The target is a dinitrogenase iron-molybdenum cofactor biosynthesis domain-containing protein from unclassified Ignavibacteriales.

Target sequence: MNERIAISIEESGNGRETVAEHFGRCSKFKVCELDDDKTLIKTEIYFNPLVGEHNGACQLPGYVKQFNVNTIIAGGMGQKAVNNFLNYDISVITAPGLLFQEAFDLYLQGKLSGYEACKHEHHHHHEHNPDSEHHYDHHHN

Starting minibinder: GKKELKKIIKEVIKEAKKNPELLKPKIIKEYDPKIGVVRYVEYPSRPYHLIQKKKSKDLKTIKRRIERLLKYAKEYGFKEDVKFYEKVLKII

All structures and effects on binding here are computed rather than measured, each outcome reflecting how a structure prediction model rates the interface.

Step 1, D32->N + Y76->H, is predicted to be neutral, and the starting design remains the incumbent. In binder strand 1, D32 hydrogen-bonds to target Y46, which N32 only grazes. In helix 3, H76 loses the tyrosine's faint contact with target K42. Neither original interaction seems essential.

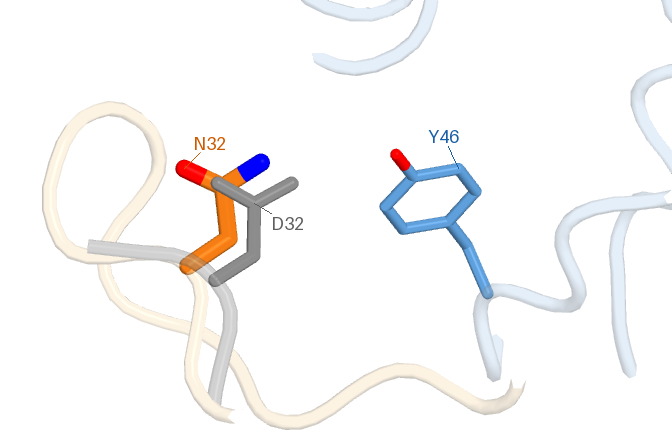
D32->N beside target Y46, with the old side chain gray, the new one orange and the target blue. Throughout, dashed lines are the polar contacts of just the one model drawn; only those that persist from model to model count as bonds in the text.

Step 2, V41->F + E42->R, is expected to reduce affinity sharply. Both positions lie in binder strand 2, where V41 rests against target K42 and E44, and E42 forms a backbone hydrogen bond with target T43. The variant cannot be placed reliably. The bulky ring or the charge reversal may upset the strand pairing, but their effects cannot be separated.

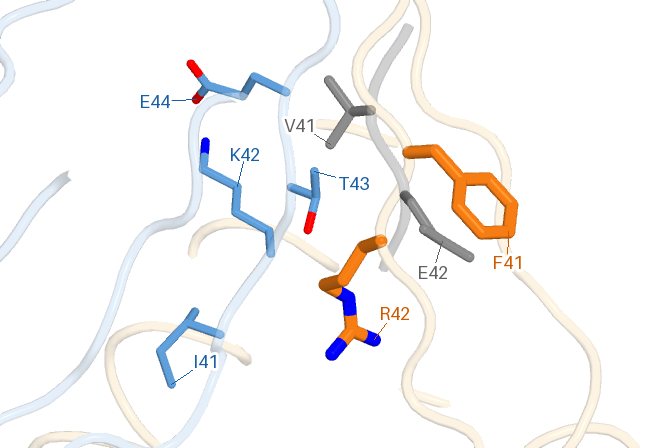
V41->F + E42->R laid onto the earlier pose, with target I41, K42, T43 and E44.

Step 3, P44->N, is predicted to be deleterious. The binder's proline, in the loop after strand 2, lies against target I41. Asparagine instead hydrogen-bonds to the backbone of target L40 and I41. These bonds apparently fail to make up for proline's nonpolar contact or its rigidity.

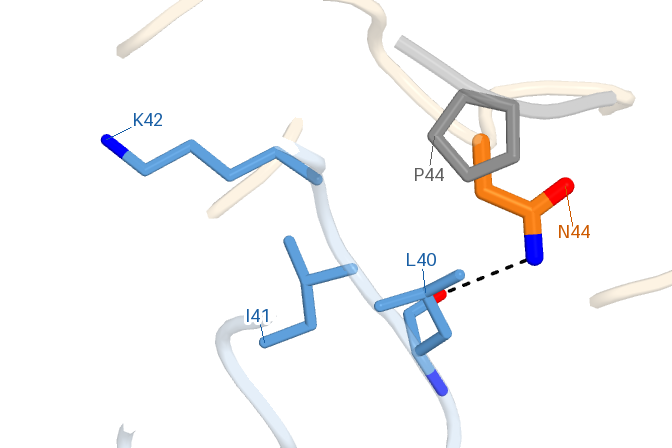
P44->N with target L40, I41 and K42.

In step 4, Q52->N is predicted to be tolerated, without displacing the incumbent. Q52 in binder helix 2 touches target T39, whereas asparagine, one methylene shorter, makes no lasting contact. That touch probably contributes little.

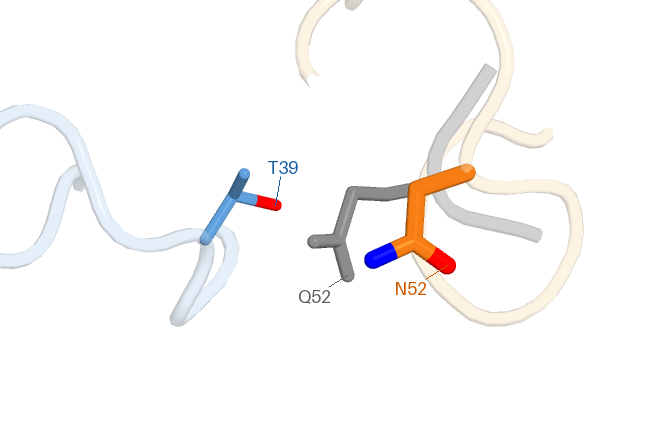
Q52->N with target T39.

Step 5, P47->Y + I62->A, is expected to enhance affinity greatly, and both edits enter the incumbent. Neither position, in binder helices 2 and 3 respectively, holds a contact with the target before or after. Elsewhere, binder E42 now meets target I45, binder P44 meets target L40, and binder R68 forms a salt bridge with target D36. Removing a helical proline or shrinking the isoleucine may let the helices settle differently, though neither edit can be credited alone.

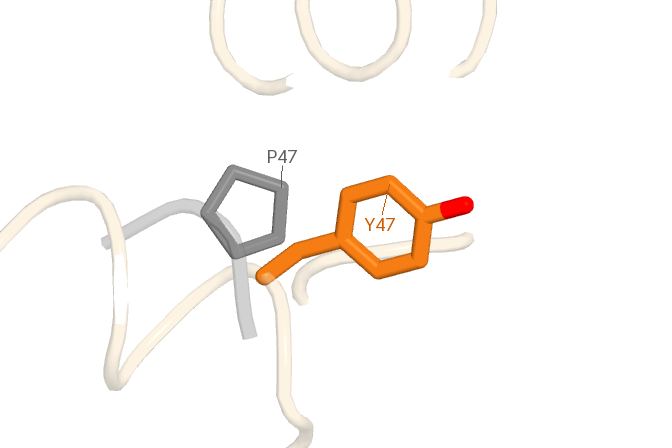
P47->Y, with the old binder laid onto the new pose and no target residue near enough to draw.

Step 6, Y40->V, is predicted to be neutral and is not kept. In binder strand 2, valine preserves the backbone hydrogen bond and the packing with target I45 but gives up target F47. The aromatic contact appears dispensable while the strands stay paired.

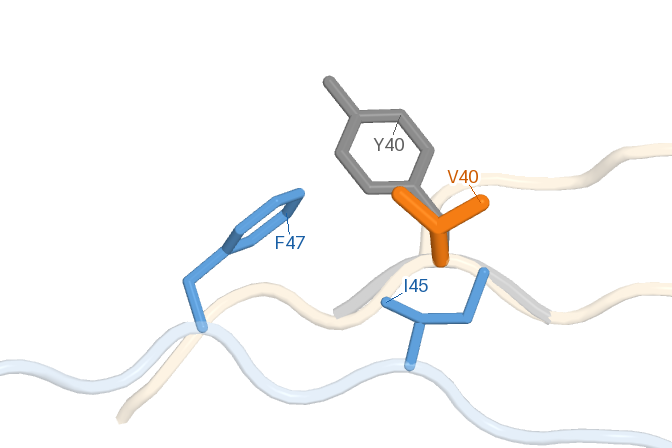
Y40->V with target I45 and F47.

For step 7, V37->Y is predicted to be highly damaging. Binder V37, also in strand 2, sits against target Y46, while tyrosine lies against target P49 and Y63 instead. A compact hydrophobic group seems to fit beside target Y46 in a way the larger ring cannot. Binder I35 gains contact with target Y63, and binder Y72 loses its packing against target D35, suggesting a wider shift.

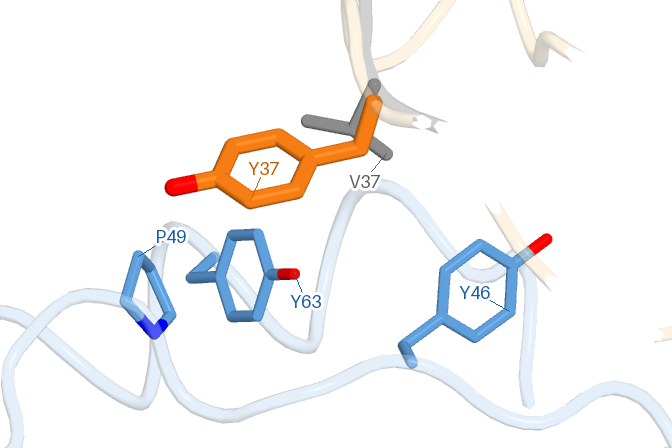
V37->Y among target Y46, P49 and Y63.

Step 8, K34->P + R65->S, is expected to leave affinity about the same, so the incumbent stands. Binder loop position 34 only skims target Q66 with either residue. In helix 3, R65 brushes target D37 and T39, whereas S65 hydrogen-bonds to that threonine, as binder K53 now does too. These gains may be offset by lost packing of binder Y72 and Y76 against target D35 and I41, respectively.

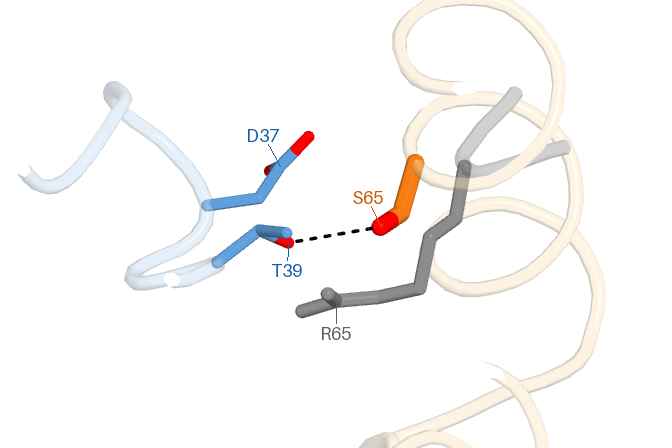
R65->S with target D37 and T39.

Step 9, R64->K + R68->K, is predicted to be tolerated but is not adopted. In binder helix 3, position 64 has no persistent partner either way. R68 forms salt bridges with target D35 and D36, and K68 keeps both and adds target D37. This acidic loop seems to accept either positive side chain.

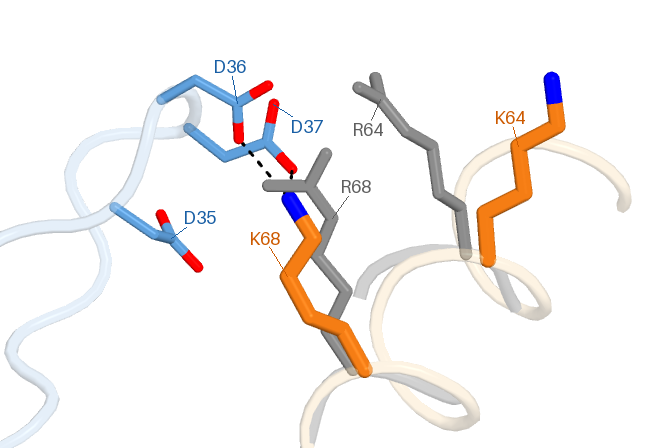
R64->K + R68->K with target D35, D36 and D37.

In step 10, Y31->F + R39->Y is expected to reduce affinity severely. Binder Y31 in strand 1 has no stable target contact. R39 in strand 2 lies across target E44 and Y46, forming a salt bridge with the first and a hydrogen bond with the second. The variant has no dependable binding pose. Loss of the arginine is the likelier cause, although an effect of F31 on the fold cannot be excluded.

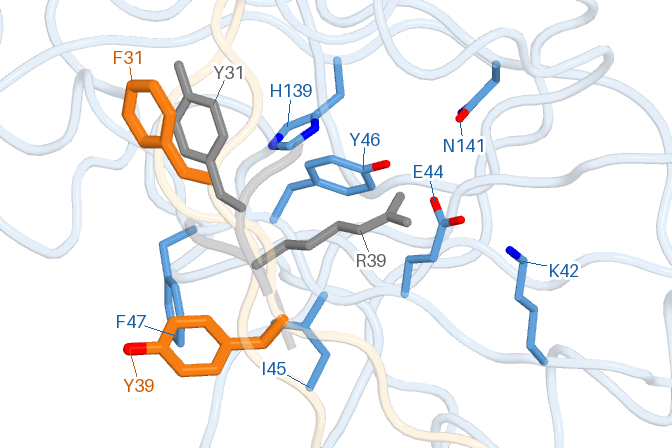
Y31->F + R39->Y with target residues including K42, E44, I45, Y46 and F47.

Step 11, Y40->E, is predicted to be neutral and is set aside. Like valine, glutamate keeps the backbone bond and packing with target I45 while losing target F47. Such different side chains faring alike suggests that this binder position works mainly through its backbone.

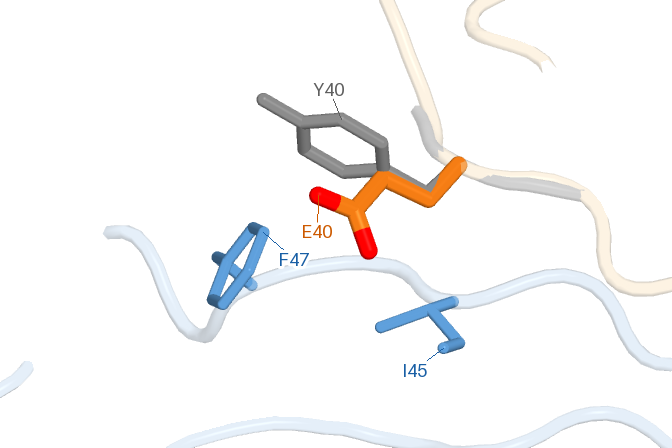
Y40->E with target I45 and F47.

Step 12, R64->H + Y72->F, is predicted to be strongly deleterious. In binder helix 3, neither residue at 64 engages the target steadily. F72 still touches target I41 but, lacking the hydroxyl, loses the hydrogen bond to target D35, along with the packing there. Binder Y76 also leaves target I41, while binder I35 and R65 gain contacts. The hydroxyl is a plausible explanation, but the paired edits do not isolate it.

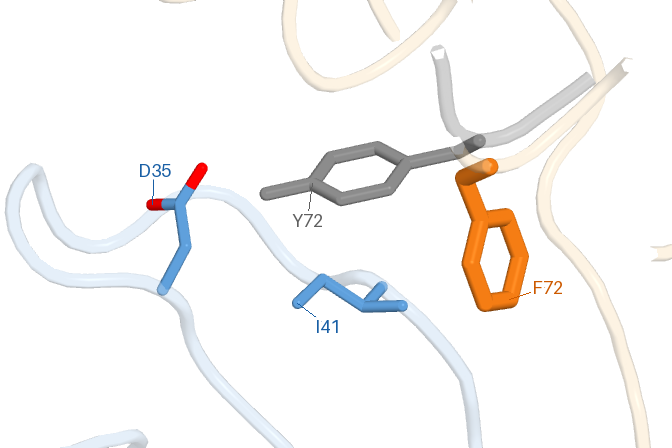
Y72->F with target D35 and I41.

With P44->I in step 13, affinity is expected to fall steeply. The incumbent's proline rests on target L40, while isoleucine finds no steady partner. Binder V41 and Y43 lose their packing against target E44 and K42, respectively, and binder Y72 moves its hydrogen bond from target D35 to E33. Both a polar and a hydrophobic replacement have now fared poorly, which points to proline's control of the loop's shape.

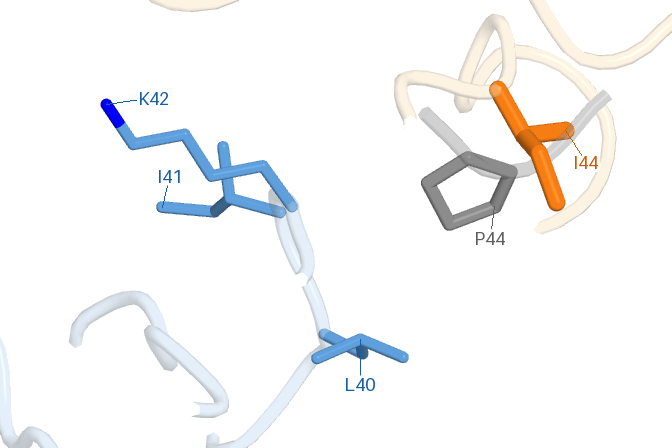
P44->I with target L40, I41 and K42.

Step 14, H49->A, is predicted to be very damaging. H49 in binder helix 2 makes only glancing contact with target T39 and L40, and alanine makes none that lasts. The contacts do not explain so large an effect; the histidine may support the binder's own structure.

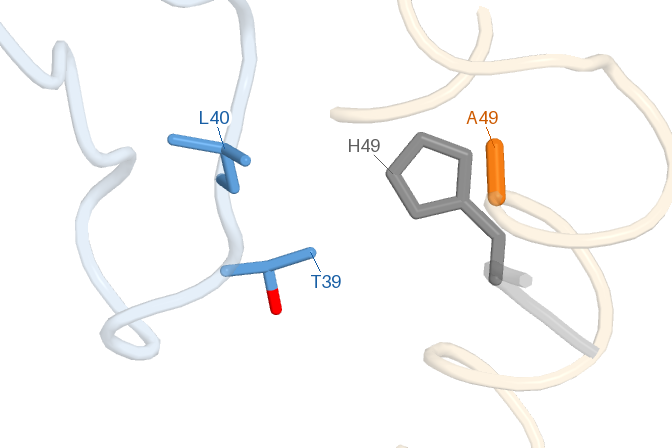
H49->A with target T39 and L40.

In step 15, D32->E + R39->K is predicted to be tolerated, leaving the incumbent in place. Both binder positions keep their charge and touch target Y46, but neither hydrogen-bonds to it any longer. K39 retains the salt bridge to target E44 and avoids arginine's close approach to the positive target K42. Together with step 10, this suggests that a long, positive side chain matters more at 39 than the hydrogen bond does.

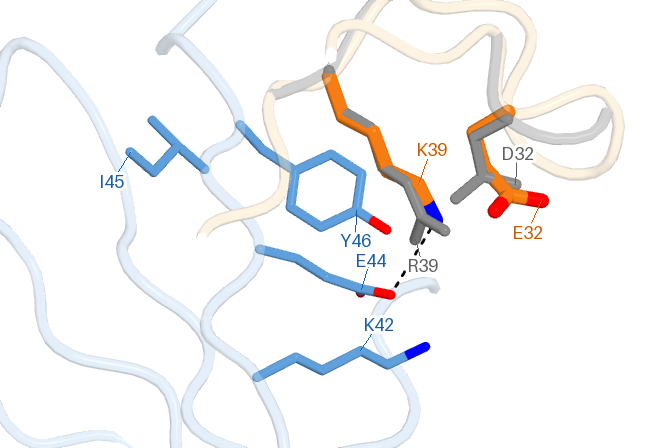
D32->E + R39->K with target K42, E44, I45 and Y46.

Step 16, K53->L, is predicted to be beneficial and joins the incumbent. Neither side chain at this site in binder helix 2 contacts the target consistently. Binder I35 gains packing with target Y63 and binder R65 with target D37, while binder R68 loses its salt bridge to target D36. Leucine may stabilize the helix or its packing within the binder. The I35 contact alone is a poor explanation, since it also appears in steps predicted to be damaging.

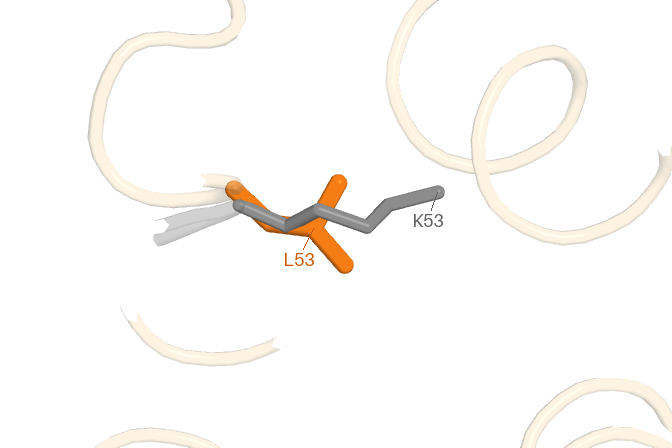
K53->L, with no target residue near enough to draw.

The best design overall carries P47->Y + K53->L + I62->A, a combination expected to enhance affinity greatly over the start.

Final sequence: GKKELKKIIKEVIKEAKKNPELLKPKIIKEYDPKIGVVRYVEYPSRYYHLIQLKKSKDLKTAKRRIERLLKYAKEYGFKEDVKFYEKVLKII

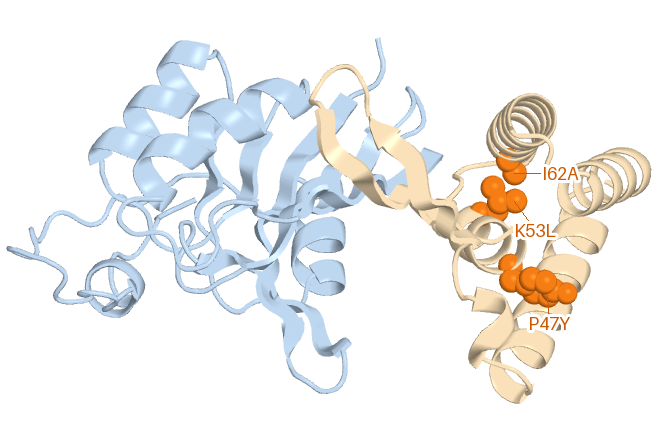
The final complex, with the target pale blue, the binder pale orange and the side chains changed from the start as orange spheres.

The predictions favor a binder that pairs a strand with target T43 and I45 through the backbone of binder positions 42 and 40, with tyrosine, valine or glutamate all acceptable at 40. Beside that pairing, they favor a compact hydrophobic residue at binder 37 against target Y46, and arginine or lysine at 39 facing target E44. Binder I35, never edited, covers target Y46, Y63, Q66 and F67. Toward the target's acidic D35 to D37 loop, the favored design presents positive side chains from helix 3, although lysines at 64 and 68 or serine at 65 are tolerated. Its Y72 offers a hydroxyl to target D35 and a ring to target I41.

The predictions also favor keeping binder P44 and H49, along with L53 and the pair Y47 and A62, which seem to act indirectly. They disfavor tyrosine at 37 and the combinations V41->F + E42->R, Y31->F + R39->Y and R64->H + Y72->F. Added hydrogen bonds or salt bridges do not by themselves ensure higher predicted affinity; the shape of the scaffold presenting them appears to matter as well.